# Mutating a minibinder against a Campylobacter plasmid mobilization protein

The target is a plasmid mobilization protein from Campylobacter upsaliensis, possibly a single domain of it.

Target sequence: MMKKINENEKKIIKKNIRFTPGEYSEIQKKAKELKMNFSQFVIFATLNKKSSSKKIPLFKELITQIAGTSNNLNQITRICNTQKSLNAHIVSNLILAINDLQEKIQIITKELNK

Starting binder sequence: SKEELRRTLEDWARKLKNSIRINKNLLKVVKEAMKTGAFPEQLENLKNKLEEFIKTLKAIKEKIEEAIAAL

Folding the sequences together gives this model.
């Protein structure tokens, strides 16, 4: 779906774009690193920007889940410290909460690393 | 902007630091509970899960700090 470039299709639409010298230099450097000409790189990077634009929201979700679960664990820790007890039911619930969070982290991390 | 991204990354690193501290405190509670001999298999499982989770949090925090340094 993404990254499909039809090399046999003619490019028939032309748009003029202005760049600062610094912008042009940076884009050309990146194009060379991927062995692409300027136009190929701009089309490739723009069409694949979805991955990049999704990474900030995904990372925010990851941090939110970690912080939320950790705050719940902190409340349980305070109770355990006050009562000097940690029963089997609390231990089981802690294991389930950590496993659930680790699973979510794995899913989000996999998406971030694409 | 660069400054907005830096502030966001620094905020995320701070939240992870707090999460690591919280989970290290829970690990201490678990290790103290293990001294009683109660629920030995469940407590050992929880200890191992917490240690793994803390390692995961530290790895994520390191990646965020690398991103900050690259700005």
């Amino acid at each position: 779906m993404m990254k499909k470039i039809n090399e046999n299709e003619k490019k028939i639409i032309k748009k003029n774009i202005r760049f600062t010298p610094g912008e042009y230099s940076e884009i050309q450097k990146k194009a060379k690193e991927l062995k692409m000409n300027f136009s190929q790189f701009v089309i490739f990077a723009t069409l694949n920007k979805k991955s990049s634009s999704k990474k900030i929201p995904l990372f925010k979700e990851l941090i939110t889940q970690i912080a939320g679960t950790s705050n719940n664990l902190n409340q349980i820790t305070r109770i355990c410290n006050t009562q000097k007890s940690l029963n089997a039911h609390i231990v089981s619930n802690l294991i389930l909460a950590i496993n659930d969070l680790q699973e979510k982290i794995q899913i989000i991390t996999k998406e971030l690393n694409k | 902007s660069k400054e907005e991204l830096r502030r966001t990354l620094e905020d995320w690193a701070r939240k992870l630091k707090n999460s690591i501290r919280i989970n290290k405190n829970l690990l201490k509670v678990v290790k103290e509970a293990m001294k009683t001999g109660a629920f030995p298999e469940q407590l050992e499982n929880l200890k191992n899960k917490l240690e793994e989770f803390i390692k995961t949090l530290k790895a994520i925090k390191e990646k965020i700090e690398e991103a900050i340094a690259a700005l």

Every structure and every effect on binding described here is a computed prediction, not a measurement.

## Step 1: L57→V

How does L57→V, in the binder's second helix, change affinity for the target?

Prediction: It probably raises it. Leucine and valine both rest against target I66, so the shorter side chain preserves that hydrophobic contact. Elsewhere, binder L26 gains target T77, while binder F53 loses target I98 and binder I64 loses target F59. A smaller residue may let the helices settle together more comfortably. V57 joins the parent sequence, the best design so far.

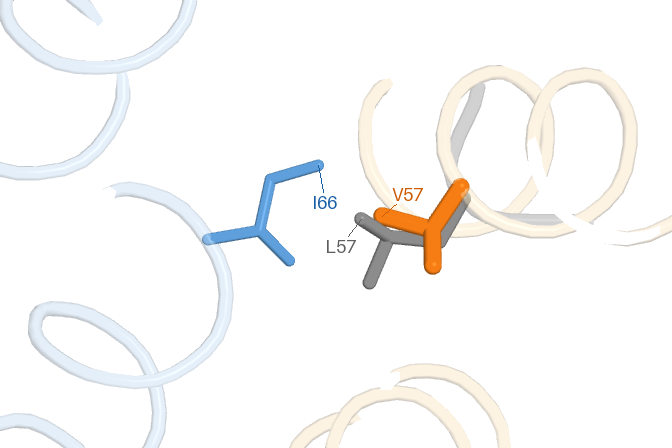
L57→V beside target I66, with the old side chain in gray, the new one in orange and the target's residues in blue. Dashes in these pictures mark polar contacts in a single prediction; the text goes by what most predictions agree on, which may be fewer bonds.

## Step 2: K15→R, L46→Q, L50→Y and T56→N

Where does the variant with K15→R, L46→Q, L50→Y and T56→N land relative to the parent sequence?

Prediction: Far below it, with no reliable placement on the target. In the parent, binder K15 lies against target I63, binder L46 against target V91, L94 and I95, binder L50 against target I98, and binder T56 against target I105. Polar glutamine and bulky tyrosine plausibly suit this greasy surface poorly, though no single mutation can be blamed. The parent stays.

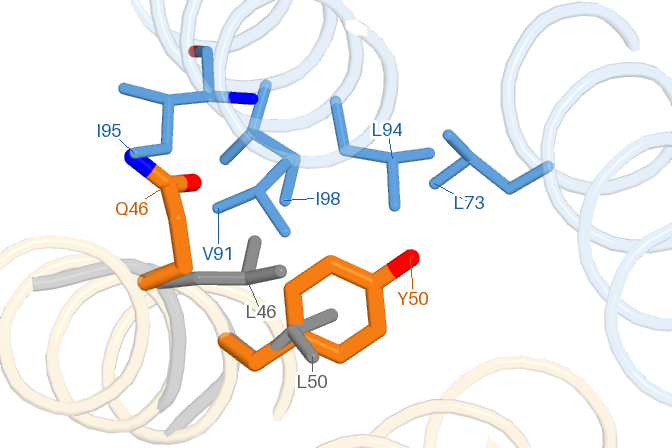
L46→Q and L50→Y, with the variant laid onto the earlier design's pose, near target L73, V91, L94, I95 and I98.

## Step 3: L16→F

Is L16→F, in the binder's first helix, likely to harm binding?

Prediction: Yes, severely. Leucine fits against target I63 and I66, whereas the phenylalanine variant cannot be positioned with confidence. Both residues are hydrophobic, so the likely problem is shape: a broad, rigid ring may not fit where leucine does. L16 is retained.

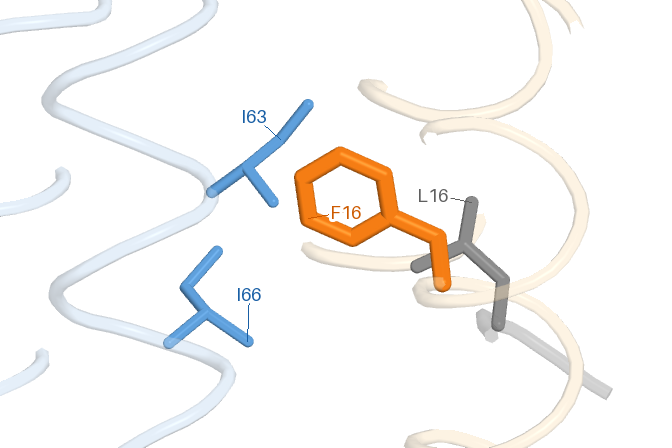
L16→F with target I63 and I66.

## Step 4: Q42→K

What is the expected affinity change for Q42→K, in the binder's second helix?

Prediction: An increase. Glutamine only grazes target V91 and I95, while lysine forms a hydrogen bond to target S92. Its long, flexible chain can carry an amino group to a polar partner beside the hydrophobic patch, which may account for the gain. K42 enters the parent sequence.

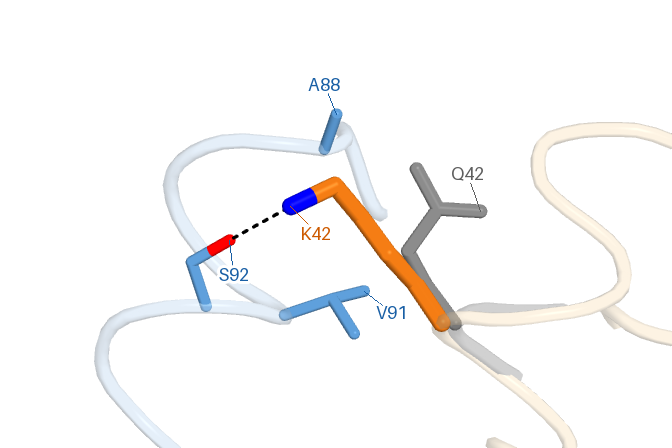
Q42→K with target A88, V91 and S92.

## Step 5: N23→M, L26→G, A33→I and K49→A

True or false: N23→M, L26→G, A33→I and K49→A together would favor binding.

Prediction: False; they would strongly disfavor it. Binder M23 lies against target S70 and L73 but gives up asparagine's hydrogen bond to S70. Binder G26 loses leucine's packing on target L73, T77 and L94, and binder A49 loses lysine's hydrogen bond to target N99. Binder I33 adds target C80 to its contact with L86, and the whole binder shifts.

Glycine at 26 is a reasonable suspect, since it removes a hydrophobic anchor and tends to destabilize helices, but its effect is not isolated. None of these mutations is kept.

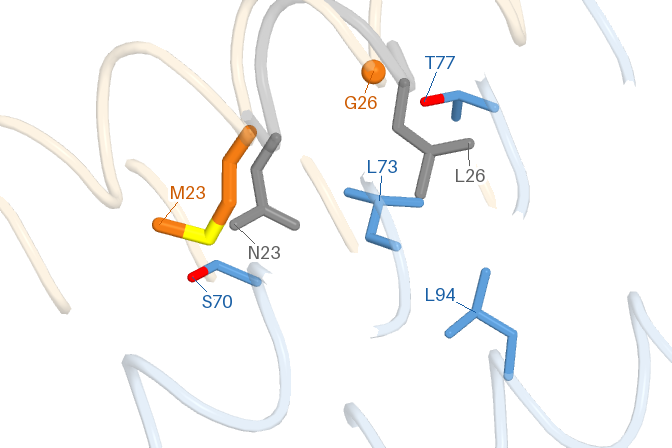
N23→M and L26→G with target S70, L73, T77 and L94.

## Step 6: F53→I

How does F53→I, in the binder's second helix, affect recognition of the target?

Prediction: Recognition looks essentially the same. Phenylalanine sits against target L101 and I105, and isoleucine also engages target I98 and Q102. Binder K15, I22 and K42 gain packing, but binder L16 loses target I66, and the hydrogen bonds to target S70 from binder N23 and to target S92 from binder K42 disappear. Gains and losses may cancel, and an aromatic ring seems unnecessary here. The parent keeps F53.

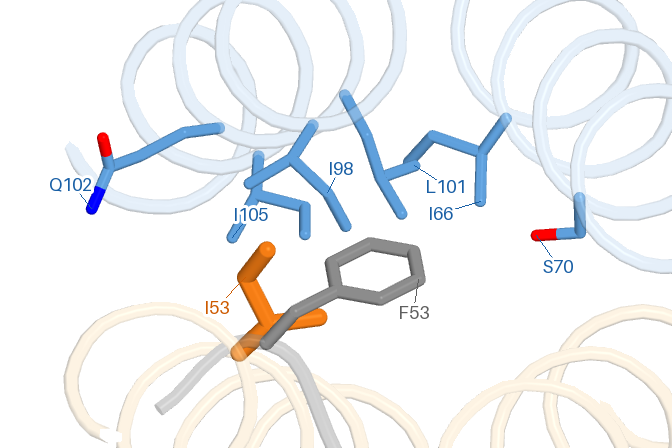
F53→I with target I66, S70, I98, L101, Q102 and I105.

## Step 7: V57→L

What does V57→L do to affinity for the target?

Prediction: It probably lowers it sharply. Either residue touches target I66. With leucine, binder F53 trades target I105 for I98, and binder V29 picks up target L86. These modest changes do not explain so large a drop, but its direction agrees with step 1: valine is preferred even with K42 present. V57 stays.

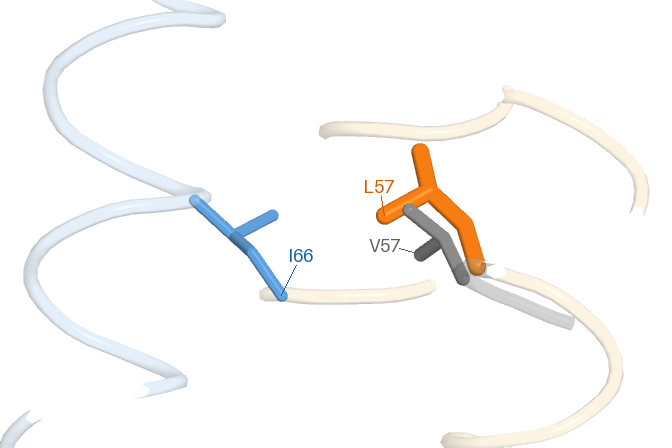
V57→L beside target I66.

## Step 8: L16→T, N23→Y, E52→K and I60→R

Where does the combination of L16→T, N23→Y, E52→K and I60→R stand against the parent sequence?

Prediction: Far below it. Binder T16 loses leucine's hold on target I63 and I66, and binder K52 loses a faint contact with target Q102. Binder Y23 still hydrogen-bonds to target S70 and also reaches L73 and L101. Binder R60 leaves target L62 for I105 and T109, hydrogen-bonding to the latter.

Meanwhile, binder W12 comes away from target I56, F59 and K60, although binder E4 gains a salt bridge to that lysine. The new polar contacts may be poor compensation for lost hydrophobic packing along the first helix. The whole set is dropped.

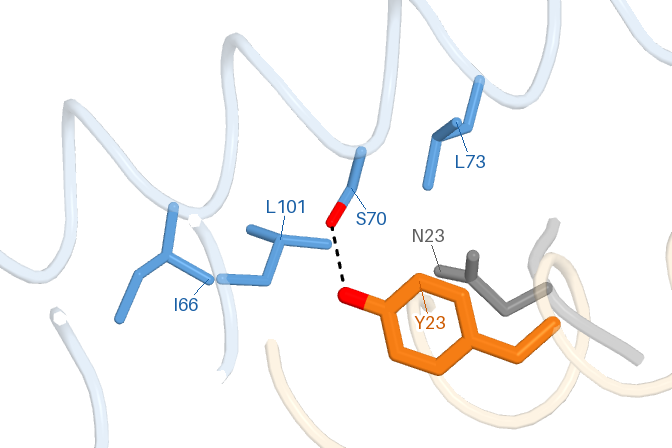
N23→Y with target I66, S70, L73 and L101.

## Step 9: L46→W

Is L46→W, in the binder's second helix, likely to harm binding?

Prediction: Yes, badly. Leucine nestles among target V91, L94 and I95, and with tryptophan no dependable binding arrangement emerges. The large indole probably overfills the space. Together with step 2, where glutamine is one of several mutations, this suggests a site suited to a medium-sized hydrophobic residue. L46 remains.

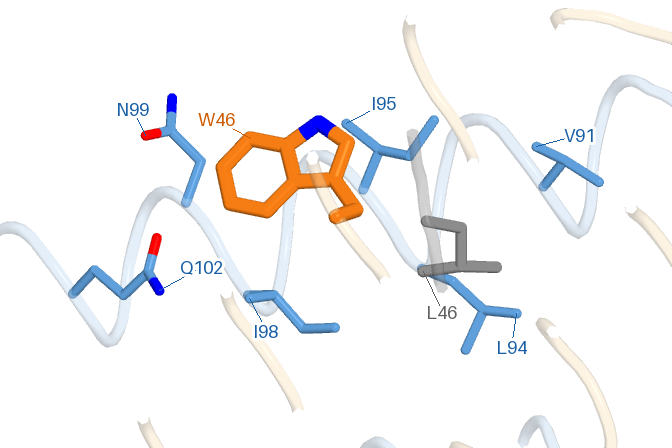
L46→W with target V91, L94, I95, I98, N99 and Q102.

## Step 10: E52→D

What affinity change is expected from E52→D, in the binder's second helix?

Prediction: None to speak of. Both acids merely brush target Q102, so shortening the side chain while keeping its charge alters little locally. Binder W12 loses its contact with target I56 at no evident cost. The parent keeps E52.

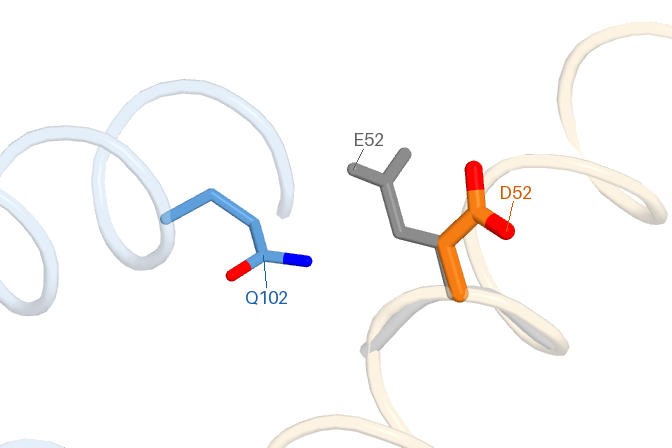
E52→D beside target Q102.

## Step 11: V29→A

True or false: V29→A, in the binder's first helix, would favor binding.

Prediction: False; it would strongly disfavor it. Valine lightly touches target T77, C80, N81 and L86, while alanine only skims N81. Such light contacts do not fully explain the loss. Valine may fill a gap between the proteins or support the binder's own fold. V29 is kept.

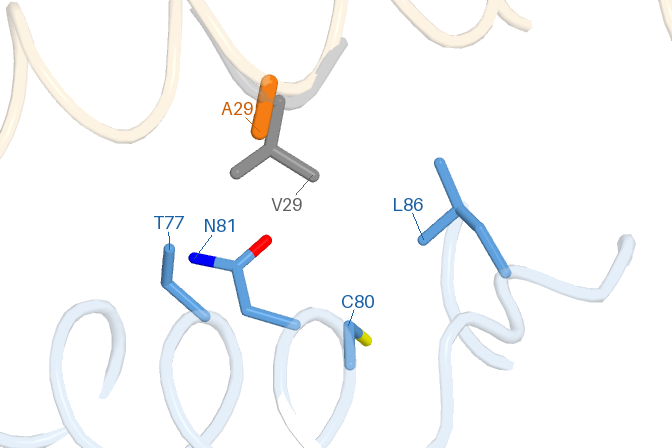
V29→A with target T77, C80, N81 and L86.

## Step 12: N25→A

What does N25→A, in the binder's first helix, mean for recognition of the target?

Prediction: Recognition suffers. Asparagine and alanine each make only glancing contact with target T77, so the contacts leave the decline unexplained. A polar side chain may simply suit this edge of the interface better. N25 stays.

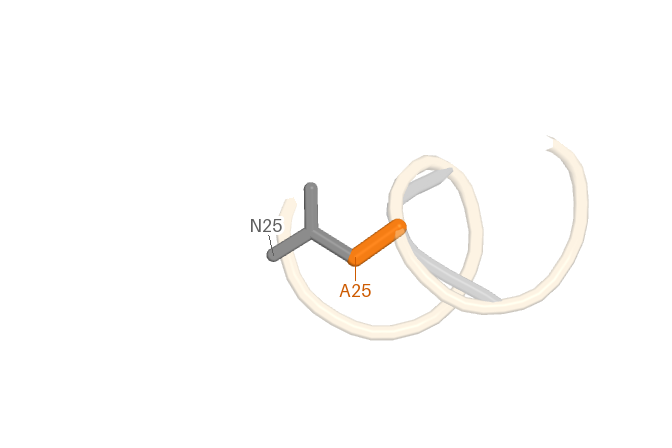
N25→A, with the old binder laid onto the new pose and no target residue close enough to be drawn.

## Step 13: I22→V, N25→H, L43→F and K49→R

How do I22→V, N25→H, L43→F and K49→R together change affinity?

Prediction: They probably lower it greatly. Binder V22 keeps target N74 but no longer reaches S70. Binder R49 loses lysine's hydrogen bond and packing with target N99, and binder F39 loses target N87. In return, binder H25 hydrogen-bonds to target N81, and binder F43 adds target L86 to V91.

As in step 5, a setback accompanies replacement of K49, but in both cases other mutations could be responsible. The parent is unchanged.

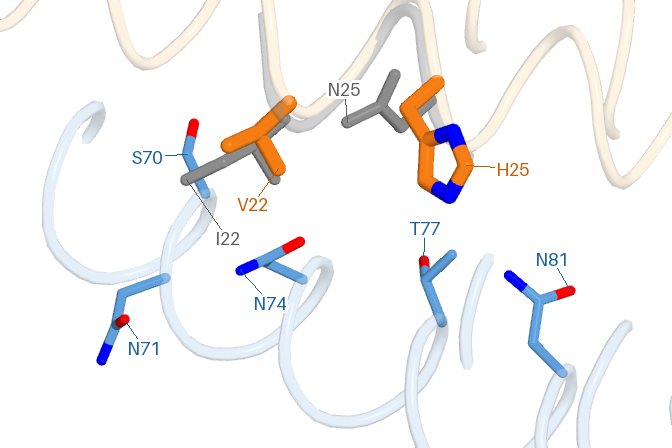
I22→V and N25→H with target S70, N71, N74, T77 and N81.

## Step 14: A33→G, A38→E, F53→I and T56→D

Where does the variant with A33→G, A38→E, F53→I and T56→D land relative to the parent sequence?

Prediction: Above it. Binder G33 loosens alanine's contact with target L86, which E38 in the binder's loop now grazes. Binder I53 again spans target I98, L101, Q102 and I105, and binder D56 lies against I105 as threonine does. Binder K15, I22 and V29 gain target A67, L73 and C80, respectively. Binder L16 loses its packing, and binder N23 its hydrogen bond.

F53→I alone is neutral in step 6, so the gain probably needs at least one of the other mutations. The added acids might complement this lysine-rich target, though neither shows a salt bridge. All four mutations enter the parent sequence.

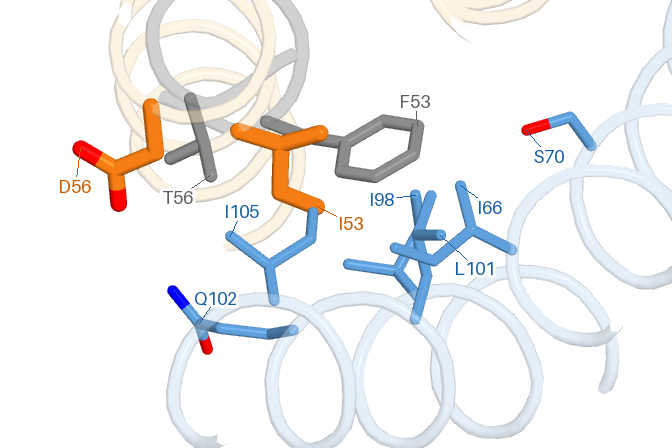
F53→I and T56→D with target I66, S70, I98, L101, Q102 and I105.

## Step 15: D56→I

Is D56→I, in the binder's second helix, likely to harm binding?

Prediction: Yes, greatly. Aspartate rests against target I105, but isoleucine hardly reaches it despite being more hydrophobic. Farther along, binder I60 loses target I108 and binder K63 loses target L112, suggesting that this end of the helix sits less snugly. D56 is retained, although this comparison does not show that it causes the gain in step 14.

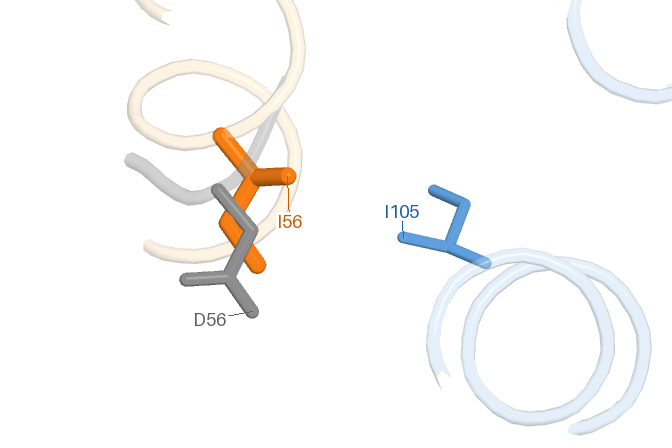
D56→I beside target I105.

## Step 16: I22→Y

What is the expected affinity change for I22→Y, in the binder's first helix?

Prediction: Essentially none. Tyrosine keeps isoleucine's contacts with target S70 and N74 and swaps L73 for N71. Binder L16 regains target I63, and binder N23 and N25 hydrogen-bond to target S70 and N74, respectively. This fairly polar stretch seems to have room for a ring, but the extra contacts bring no clear benefit. I22 stays.

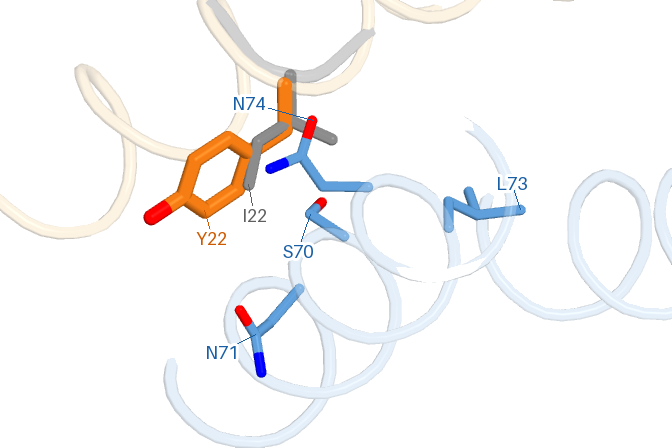
I22→Y with target S70, N71, L73 and N74.

## Step 17: F39→W

True or false: F39→W, in the binder's loop, would favor binding.

Prediction: False; binding would be about the same. Tryptophan covers target N87, A88 and V91 as phenylalanine does and extends to L86, while binder L43 gains target V91. The loop probably has room for either ring, with phenylalanine already supplying the useful packing. F39 remains.

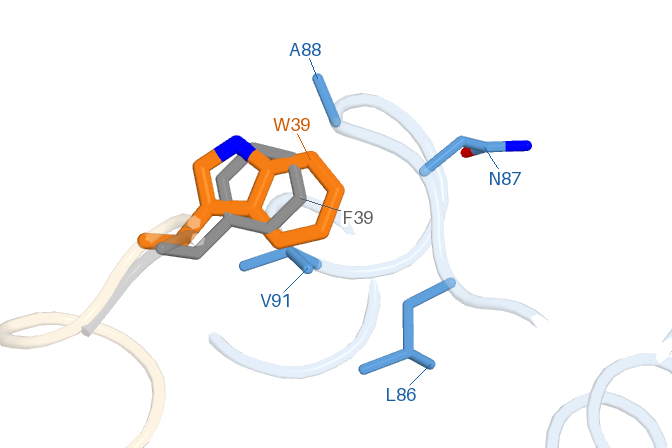
F39→W with target L86, N87, A88 and V91.

## The final design

The best design overall comes from step 14 and carries A33→G, A38→E, Q42→K, F53→I, T56→D and L57→V. Its predicted binding is far better than that of the starting binder, and its interface is modelled with confidence.

Final binder sequence: SKEELRRTLEDWARKLKNSIRINKNLLKVVKEGMKTGEFPEKLENLKNKLEEIIKDVKAIKEKIEEAIAAL

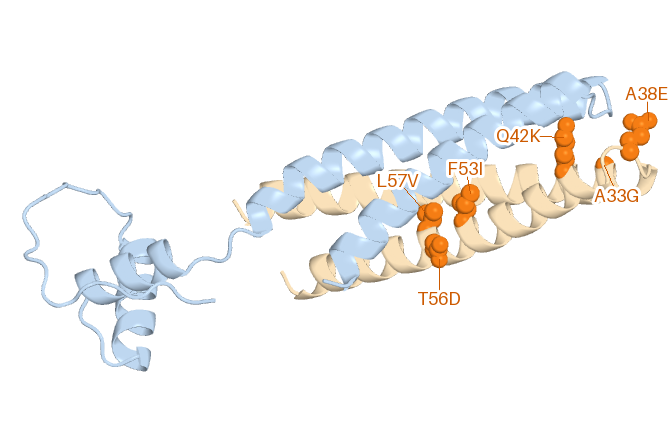
The whole final complex, with the target in pale blue, the binder in pale orange and the side chains that differ from the start as orange spheres.

## What this target wants from a binder

The predictions favor well-fitted hydrophobic side chains along the target's helices. On the binder's first helix, W12 covers target I56, F59, K60 and I63, L26 meets target L73 and L94, and V29 meets target C80. On the second, binder L46, L50 and I53 follow the target strip from L94 to I105, and binder I60 continues to target I108 and L112. Moderate size is favored, notably leucine at binder positions 16 and 46 and valine at 29 and 57.

Polar residues border this core. Binder S19 hydrogen-bonds to target S70, binder K49 to target N99 and Q102, and binder E52 to target Q102. The predictions also favor asparagine over alanine at binder 25, lysine over glutamine at 42, and aspartate over isoleucine at 56. Binder K42 ends up against target V91 and I95, so its value may not rest on its earlier hydrogen bond.

There is latitude at binder 22 (isoleucine or tyrosine), 39 (phenylalanine or tryptophan), 52 (either acid) and 53 (phenylalanine or isoleucine). The predictions argue against phenylalanine at binder 16, tryptophan at 46, alanine at 25 or 29, isoleucine at 56 and leucine at 57. Added bulk or extra contacts alone are no guide to better predicted binding.